The binder, a nanobody, covers a mostly helical patch of the target, a DUF2384 domain-containing protein from Acaryochloridaceae. The patch has a greasy, glycine-rich centre and a rim of charged and polar side chains. Structures and effects alike come from a structure prediction model, not from measurement, and may not reflect real binding.

Target sequence: MLNLPDSFDRFLTPEECAQIDQTLLPARDRFSIRIAVYSWRYLQEVSQGLGIGIAELQPQQIEDWLRQDSSLQANELADESFMDLFGRLLISSLVPLHKIAQQDSVEIEALTLPQIISWFENQVKATL

Starting nanobody sequence: EVQLQASGGGFVQPGGSLRLSCAASGSLLSLNFVGWFRQAPGKEREFVSAIRIKRGEFSYYADSVKGRFTISRDNSKNTVYLQMNSLRAEDTATYYCAPRNAYKYRRDSDYWGQGTQVTVSS

Co-folded model of the target and the binder:
Amino acid sequence: MLNLPDSFDRFLTPEECAQIDQTLLPARDRFSIRIAVYSWRYLQEVSQGLGIGIAELQPQQIEDWLRQDSSLQANELADESFMDLFGRLLISSLVPLHKIAQQDSVEIEALTLPQIISWFENQVKATL
Amino acid sequence: EVQLQASGGGFVQPGGSLRLSCAASGSLLSLNFVGWFRQAPGKEREFVSAIRIKRGEFSYYADSVKGRFTISRDNSKNTVYLQMNSLRAEDTATYYCAPRNAYKYRRDSDYWGQGTQVTVSS
């Protein structure tokens, strides 16, 4: 299981972590929610820095941002392999984030944790 | 709402240097990012550089200026700087600085101000 850098702890409060854990979903699905929320908040940083909406970000822009992010470079676990994996996770998270935003008729930047959780819960129910 | 005003532009020969200033009307620490942008006549405004104000320093540069430009801040003067070295003719533009806050990322682009002109010519 991927260990996220300590700098990502600021993107989820203990209350938010509890909300995810209270879903009673399997651990793998709760982990997917955590990844989506971490990605959503990291992409907000990229969006703010570049002045481009999350929906308009290109994969190359996300990768270039990651390479220059000094907070990730200071993490002892952030080698080239981790950076490649994290970049792929950020880019792949755009798909569910777009879908959730379209479903609720909001921009990705305006999503809430309950909206993200609910979408994943519904995806699990659809496969049962 | 914090207002930002760019200054320090001028005429310079290729290879020269300039330092632009972006002065804040209120506390710089209320912002997540400050960004520098530029617009040449007849072209769209383009990103130049950004600095993260909250949560430790982080600076990002467009490829066209990386290695030549340095963004920095002085919290005691409530100012962000753009040090531009090794200037080229293609750096000629009006330069703007703008705040970036999460809750109003799209509306903040409306506060560009007049900018400051940088002209690089031999």
């Amino acid at each position: 299981m991927l260990n996220l850098p300590d700098s990502f702890d600021r993107f989820l409060t203990p209350e938010e972590c509890a909300q995810i854990d209270q879903t009673l979903l399997p651990a793998r699905d709760r982990f997917s929610i955590r990844i989506a929320v971490y990605s959503w908040r990291y992409l907000q940083e990229v969006s703010q820095g570049l002045g481009i909406g999350i929906a308009e970000l290109q994969p190359q822009q996300i990768e270039d941002w990651l390479r220059q992010d000094s907070s990730l470079q200071a993490n002892e676990l952030a080698d080239e392999s981790f950076m490649d994996l994290f970049g792929r996770l950020l880019i792949s998270s755009l798909v569910p984030l777009h879908k959730i935003a379209q479903q609720d008729s909001v921009e990705i930047e305006a999503l809430t944790l309950p909206q993200i959780i609910s979408w994943f819960e519904n995806q699990v129910k659809a496969t049962l | 709402e914090v207002q930002l005003q760019a200054s320090g532009g001028g005429f310079v020969q290729p290879g020269g240097s300039l330092r632009l200033s972006c002065a804040a009307s209120g506390s710089l620490l209320s912002l997540n990012f400050v960004g520098w942008f530029r617009q040449a006549p007849g072209k769209e405004r383009e990103f130049v550089s950004a600095i993260r104000i909250k949560r430790g320093e982080f600076s990002y540069y467009a490829d066209s200026v990386k290695g030549r430009f340095t963004i920095s801040r002085d919290n005691s003067k409530n100012t962000v700087y753009l040090q531009m070295n090794s200037l080229r003719a293609e750096d000629t533009a009006t330069y703007y600085c703008a705040p970036r806050n999460a809750y109003k990322y799209r509306r903040d682009s409306d506060y560009w101000g007049q900018g400051t002109q940088v002209t690089v010519s031999s």

Residues are counted straight along each chain, not by an antibody scheme. In the starting model, the binder's Phe33, in the first binding loop (CDR1), packs against the target's Glu45, Gln48, Gly49 and Trp65, while neighbouring Asn32 hydrogen-bonds to Gln48. From CDR2, Arg52 and Arg55 form salt bridges with Glu45, and Phe58 lies on Trp65, Gln68 and Asp69. The framework residues Phe47 and Tyr60 cover Leu50, and Arg100 of CDR3 rests on Gln48.

The first round tests Phe58Asn, a swap in CDR2 that replaces the ring lying on the target's Trp65, Gln68 and Asp69. The predicted effect is negative, and the starting design stands. The model settles on no reliable placement for Asn58; a small polar side chain probably covers Trp65 less well than a ring does.

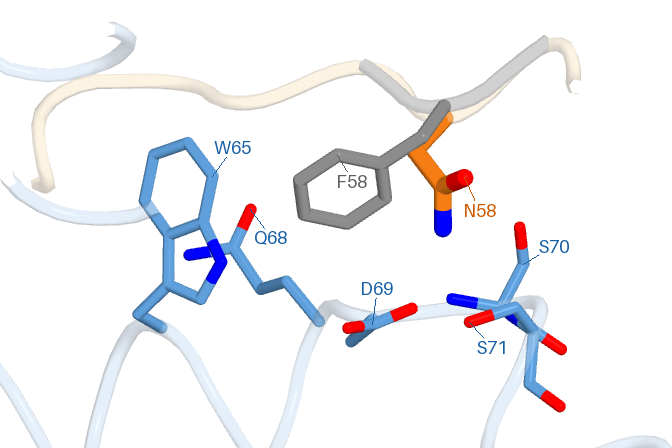
Phe58Asn, laid onto the earlier pose, with the old side chain gray, the new one orange and target residues including Trp65, Gln68 and Asp69 blue. Here and below, any dashes link polar atoms that lie close in one sampled model; the text goes by what most predictions agree on, which may be fewer bonds.

The next round combines Asn32Asp/Arg52Ser/Tyr105Ala. Asn32 hydrogen-bonds to the target's Gln48, Arg52 pairs with Glu45, and Tyr105, in CDR3, only grazes Gly53. The predicted effect is negative, so none of the three is kept. No dependable contacts emerge. Losing the positive charge opposite Glu45 is a plausible cause, but the swaps cannot be separated.

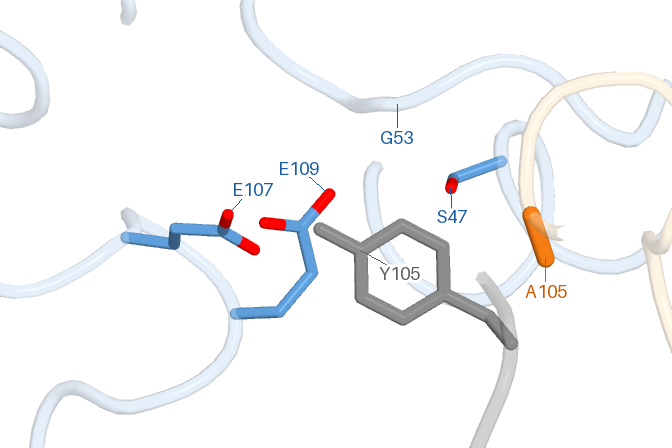
Tyr105Ala, laid onto the earlier pose, near the target's Ser47, Gly53, Glu107 and Glu109.

Three aromatic swaps follow together: Phe33Tyr/Arg55Tyr/Phe58Trp. Phe33 and Phe58 both pack against the target's Trp65, and Arg55 pairs with Glu45 while sitting close to the like-charged Arg10. Again the predicted effect is negative, and the starting design remains in place. The interface is not modelled with confidence, and the contacts don't show which swap is responsible.

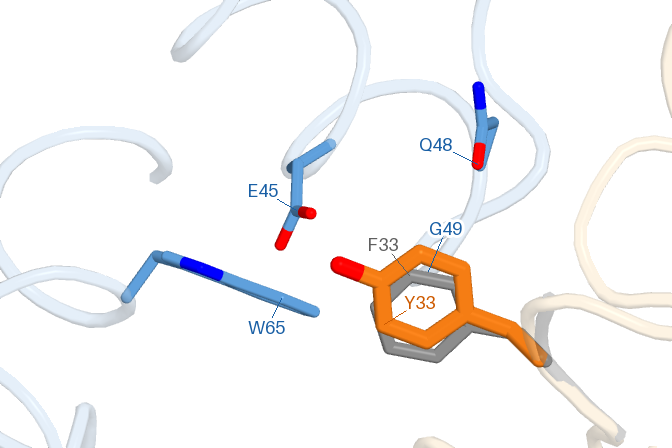
Phe33Tyr, laid onto the earlier pose, beside the target's Glu45, Gln48, Gly49 and Trp65.

Arg52Leu tests one CDR2 position alone, where the arginine forms a salt bridge with the target's Glu45. The predicted effect is negative, and Arg52 stays. Leu52 gets no trustworthy placement. Leucine has bulk but no charge, so it cannot replace the pairing with Glu45, which probably matters here.

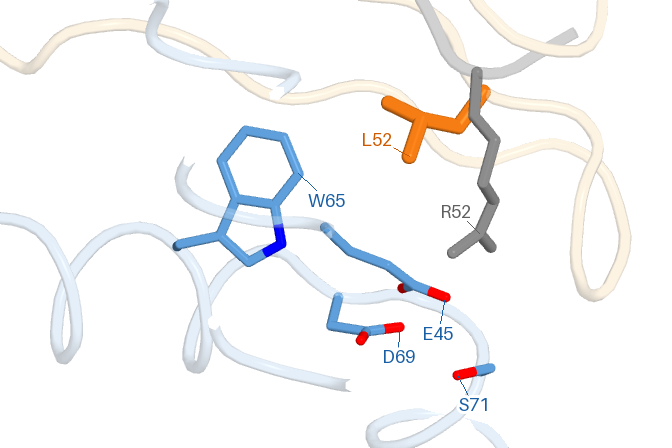
Arg52Leu near the target's Glu45, Trp65, Asp69 and Ser71.

In Phe33Trp, a larger aromatic side chain replaces the CDR1 ring that touches the target's Glu45, Gln48, Gly49 and Trp65. The predicted effect is negative, and Phe33 is retained. The model finds no confident position for Trp33, so the contacts offer no explanation.

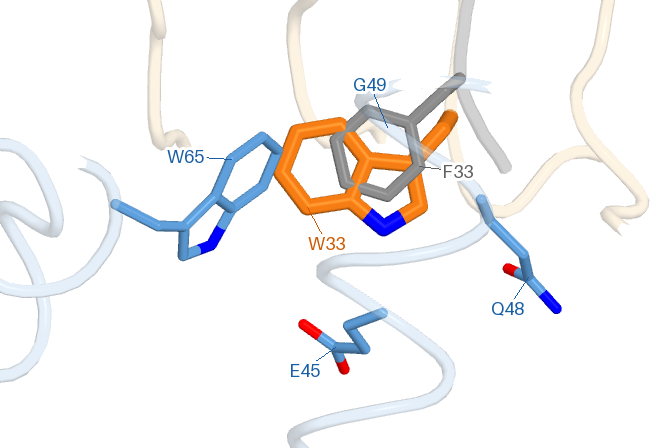
Phe33Trp facing the target's Glu45, Gln48, Gly49 and Trp65.

Ala50Thr changes a small CDR2 residue that touches only the target's Gly49. The predicted effect is positive, and Thr50 enters the best design so far. Thr50 reaches Trp65 as well as Gly49, and the binder's Phe37 and Tyr103 gain contacts with Gly51 and Ile52. The slightly larger side chain probably fills space that alanine leaves open.

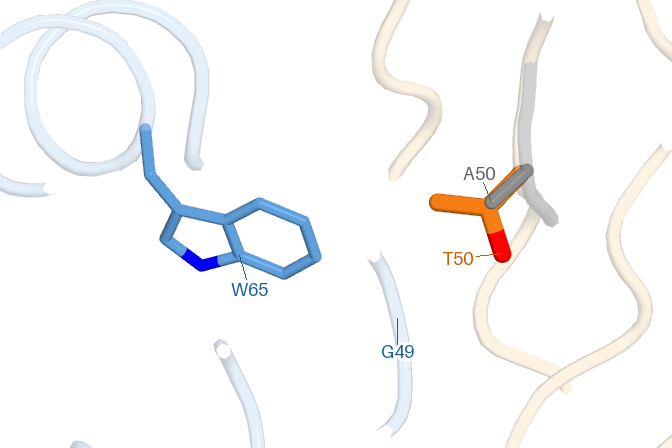
Ala50Thr at the target's Gly49 and Trp65.

With Thr50 in place, the next round pairs two CDR1 swaps, Asn32Ser/Phe33Ile. Asn32 hydrogen-bonds to the target's Gln48, and Phe33 packs on Glu45, Gln48, Gly49 and Trp65. The predicted effect is neutral, and neither swap is carried forward. Ser32 makes no lasting contact, while Ile33 keeps Glu45 and Gly49 but loses Gln48 and Trp65. Why this thinner contact costs so little is not clear from the model.

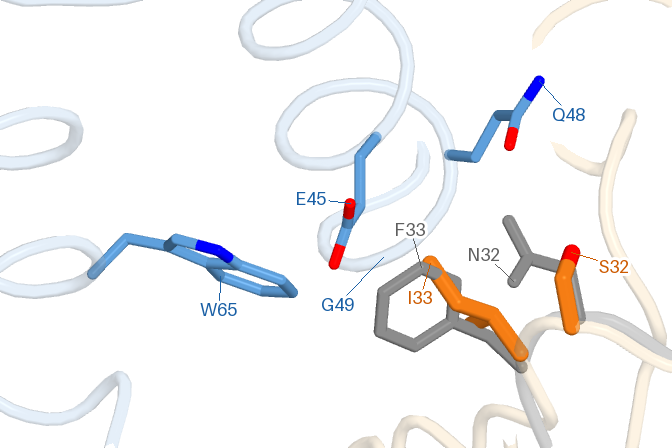
Asn32Ser/Phe33Ile near the target's Glu45, Gln48, Gly49 and Trp65.

Tyr103Leu moves to CDR3. Tyr103 packs on the target's Gly51, Ile52, Gly53 and Glu109, and its backbone hydrogen-bonds to the backbone of Gly51. The predicted effect is neutral, and Tyr103 stays. Leu103 keeps only Glu109, and the binder's Phe37 lets go of Gly51. These contacts seem to contribute little to the prediction.

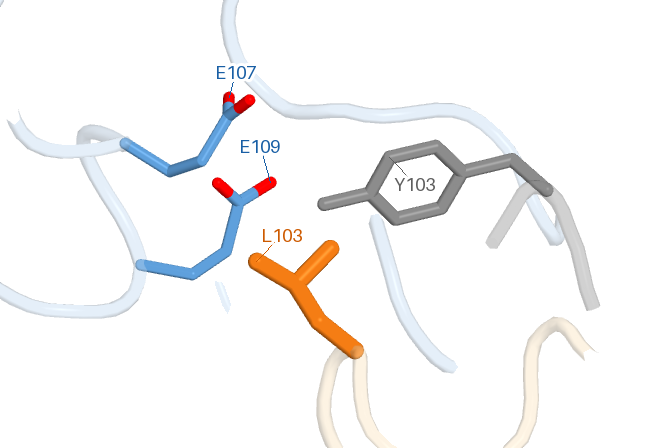
Tyr103Leu, with the old binder laid onto the new pose, near the target's Glu107 and Glu109.

Arg55Asp/Arg100Met removes two positive charges. In the best design so far, Arg55 pairs with the target's Glu45 and packs on Phe11, while Arg100, in CDR3, has no steady partner. The predicted effect is positive, and both swaps are carried forward. Asp55 only brushes Arg10, but Met100 settles on Leu50, a sensible match of greasy surfaces. Some contacts elsewhere are lost, including a salt bridge from Arg52 to Asp69, and the round alone cannot divide the credit.

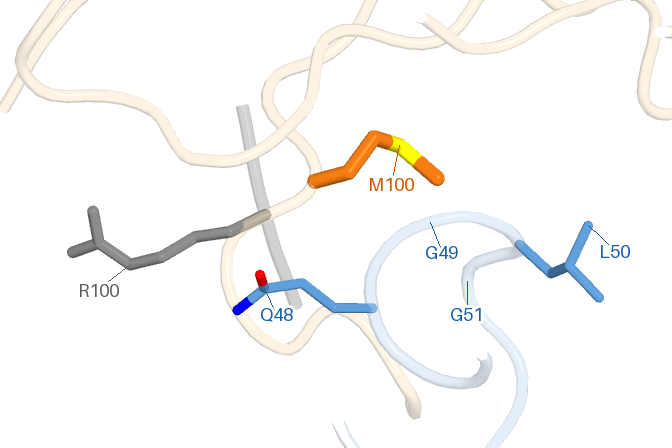
Arg100Met near the target's Gln48, Gly49, Leu50 and Gly51.

Phe58Leu/Ser59Asp/Asn101Asp returns to the aromatic CDR2 position and adds two acids. Phe58 covers the target's Trp65, Gln68 and Asp69, Ser59 lightly meets Gln68, and Asn101 touches nothing steadily. The predicted effect is strongly negative, and all three swaps are dropped. No reliable interface is modelled. Losing the ring and placing an acid near the target's Asp69 may both hurt, but their shares are unknown.

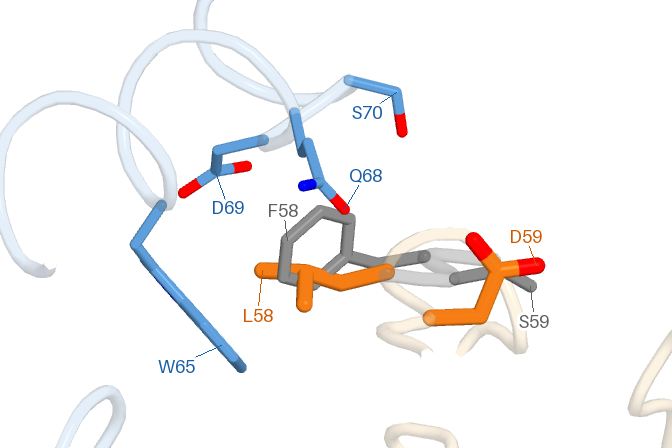
Phe58Leu/Ser59Asp near the target's Trp65, Gln68, Asp69 and Ser70.

Asp55Arg restores the original arginine at a position where Asp55 barely meets the target's Arg10. The predicted effect is neutral, and Asp55 remains. Arg55 regains its salt bridge with Glu45, and Arg52 regains one with Asp69, but Met100 loses its hold on Leu50. With Met100 present, then, either charge is tolerated at position 55, which hints that Arg100Met brought more of the earlier gain.

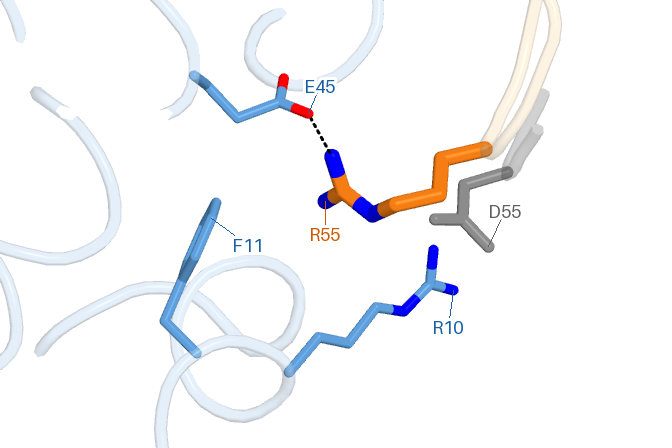
Asp55Arg near the target's Arg10, Phe11 and Glu45.

Arg52Trp/Tyr103Thr alters CDR2 and CDR3 together. Arg52 packs on and pairs with the target's Glu45, despite lying close to Arg10, while Tyr103 lightly touches Gly51 and Ile52. The predicted effect is strongly negative, and the best design so far is unchanged. Trp52 finds no steady partner, and Thr103 only grazes Gly51. The lost charge pairing at Glu45 is the likelier cause, since Tyr103Leu alone is tolerated.

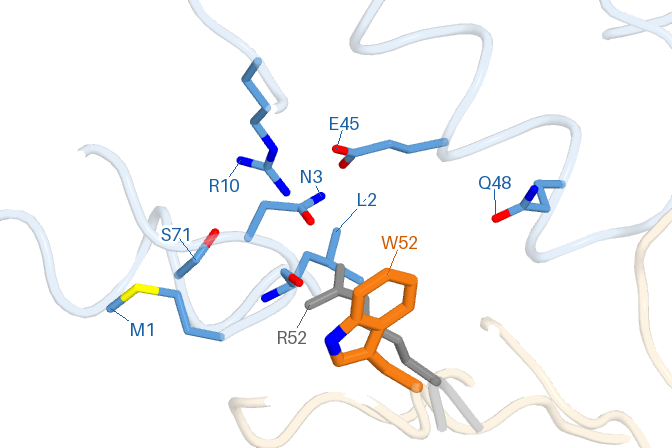
Arg52Trp near target residues including Arg10, Glu45, Gln48 and Ser71.

Leu31Val trims a CDR1 residue that has no steady contact with the target. The predicted effect is neutral, and Leu31 stays. Val31 touches nothing either. Tyr103 gains Glu109 while Met100 loses Leu50, shifts that the swap itself does not explain.

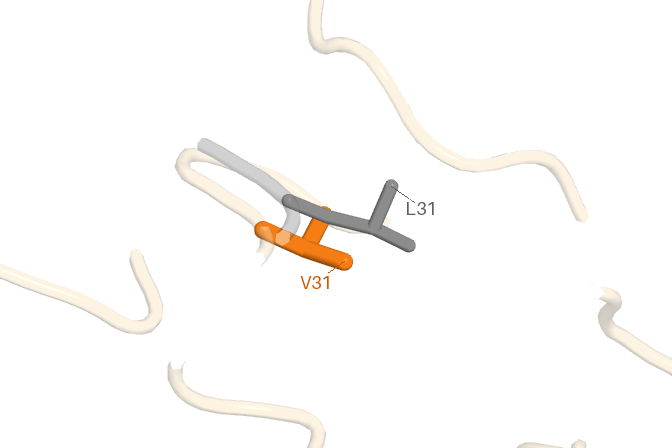
Leu31Val, with no target residue close enough to be drawn.

Phe33Trp/Arg52Phe/Ala102Asn retests tryptophan in CDR1 alongside two other swaps. Phe33 packs on the target's Glu45, Gln48, Gly49 and Trp65, Arg52 pairs with Glu45, and Ala102 has no steady contact. The predicted effect is strongly negative, and none is kept. The model offers no dependable pose. Phe52 cannot pair with Glu45, a probable part of the problem, though the swaps remain entangled.

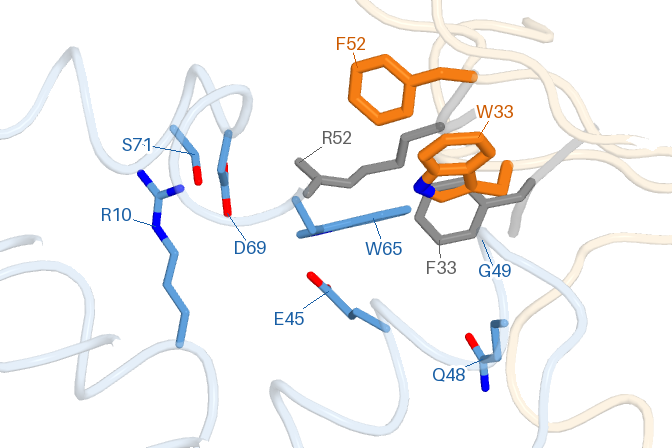
Phe33Trp/Arg52Phe near target residues including Arg10, Glu45, Gln48 and Trp65.

Arg52Asn/Lys104Ser/Arg106Leu again replaces the partner of the target's Glu45. In CDR3, Lys104 lightly touches Gly51 and Arg106 has no steady contact. The predicted effect is strongly negative, and the three swaps are set aside. Asn52 only skims Glu45, Ser104 makes no lasting contact, and Leu106 brushes Gly51. Asparagine is polar but uncharged, so the missing salt bridge is a reasonable suspect.

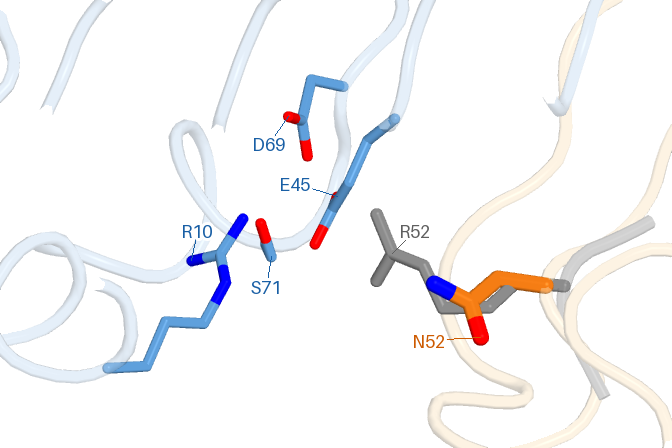
Arg52Asn near the target's Arg10, Glu45, Asp69 and Ser71.

Thr50Asn/Ser59Leu/Arg106Lys changes the threonine gained earlier. The side chain of Thr50 hydrogen-bonds to the backbone of the target's Gly49 and packs on Gly49 and Trp65; Ser59 lightly meets Gln68, and Arg106 has no steady contact. The predicted effect is strongly negative, and Thr50 stays. No contacts can be read with confidence. The bulkier Asn50 may fit poorly, but Leu59 could equally be at fault.

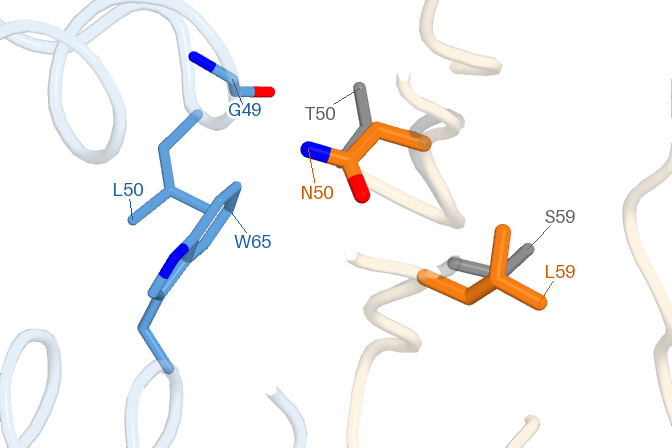
Thr50Asn/Ser59Leu, laid onto the earlier pose, near the target's Gly49, Leu50 and Trp65.

Phe33Trp/Gly56Glu/Arg106Ala brings tryptophan back to CDR1. Phe33 touches the target's Glu45, Gln48, Gly49 and Trp65, whereas Gly56 and Arg106 have no steady contact. The predicted effect is positive, and all three swaps join the best design so far. Trp33 packs on Gln48, Gly49 and Trp65; Glu56 and Ala106 still touch nothing steadily. The contacts don't explain the gain, nor why tryptophan is accepted here after failing alone in the starting design.

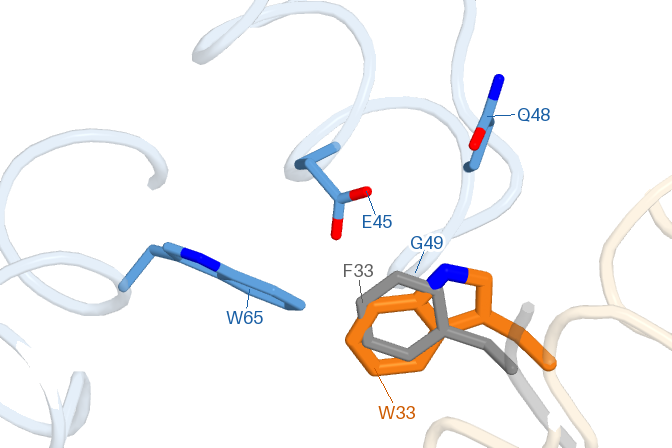
Phe33Trp near the target's Glu45, Gln48, Gly49 and Trp65.

Ala102Pro places a rigid residue in CDR3 where alanine has no steady contact. The predicted effect is neutral, and Ala102 is kept. Pro102 packs on the target's Gly51 and Ile52, but Tyr103 gives up Gly51, so one contact appears to replace another.

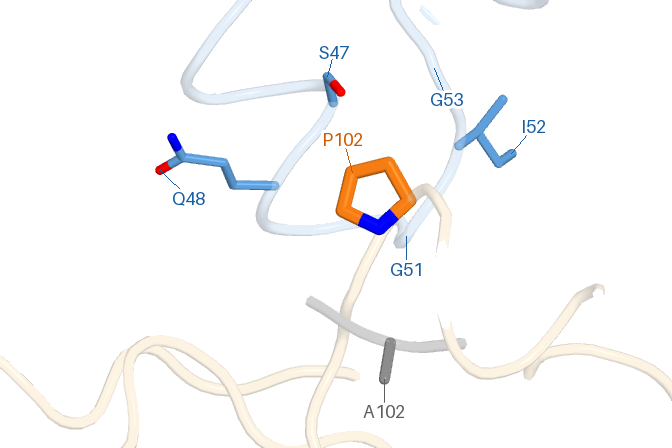
Ala102Pro, with the old binder laid onto the new pose, near target residues including Gln48, Gly51 and Ile52.

The best design overall therefore carries Phe33Trp, Ala50Thr, Arg55Asp, Gly56Glu, Arg100Met and Arg106Ala. Compared with the start, the predicted effect is strongly positive, though confidence in the modelled interface is only moderate.

Final nanobody sequence: EVQLQASGGGFVQPGGSLRLSCAASGSLLSLNWVGWFRQAPGKEREFVSTIRIKDEEFSYYADSVKGRFTISRDNSKNTVYLQMNSLRAEDTATYYCAPMNAYKYARDSDYWGQGTQVTVSS

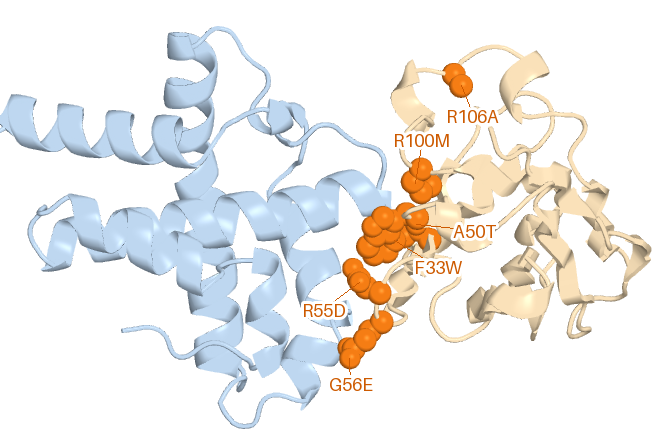
The whole final complex, target pale blue and binder pale orange, with the side chains that differ from the start shown as orange spheres.

Taken together, the predictions favor a binder that meets the target's Trp65 with broad aromatic surface and its Glu45 with a positive charge. Phe58 is the safest choice at its position: asparagine fails alone, and tryptophan and leucine fail in combinations. Arg52 looks similarly hard to replace. Leucine alone has a negative effect, and every combination that removes the arginine does too. Position 50 favors threonine, small enough to sit against Gly49 and able to hydrogen-bond to its backbone; asparagine there is doubtful. Position 100 favors a greasy side chain such as methionine near Leu50, although its benefit was never tested alone. Position 33 depends on its surroundings, with tryptophan favored only in the later design and alongside other swaps. Positions 55 and 103 are more forgiving, as Asp55Arg and Tyr103Leu show. What to avoid, on these predictions, is giving up the charge at position 52 or the ring at position 58, and, more tentatively, adding acids beside the target's Asp69.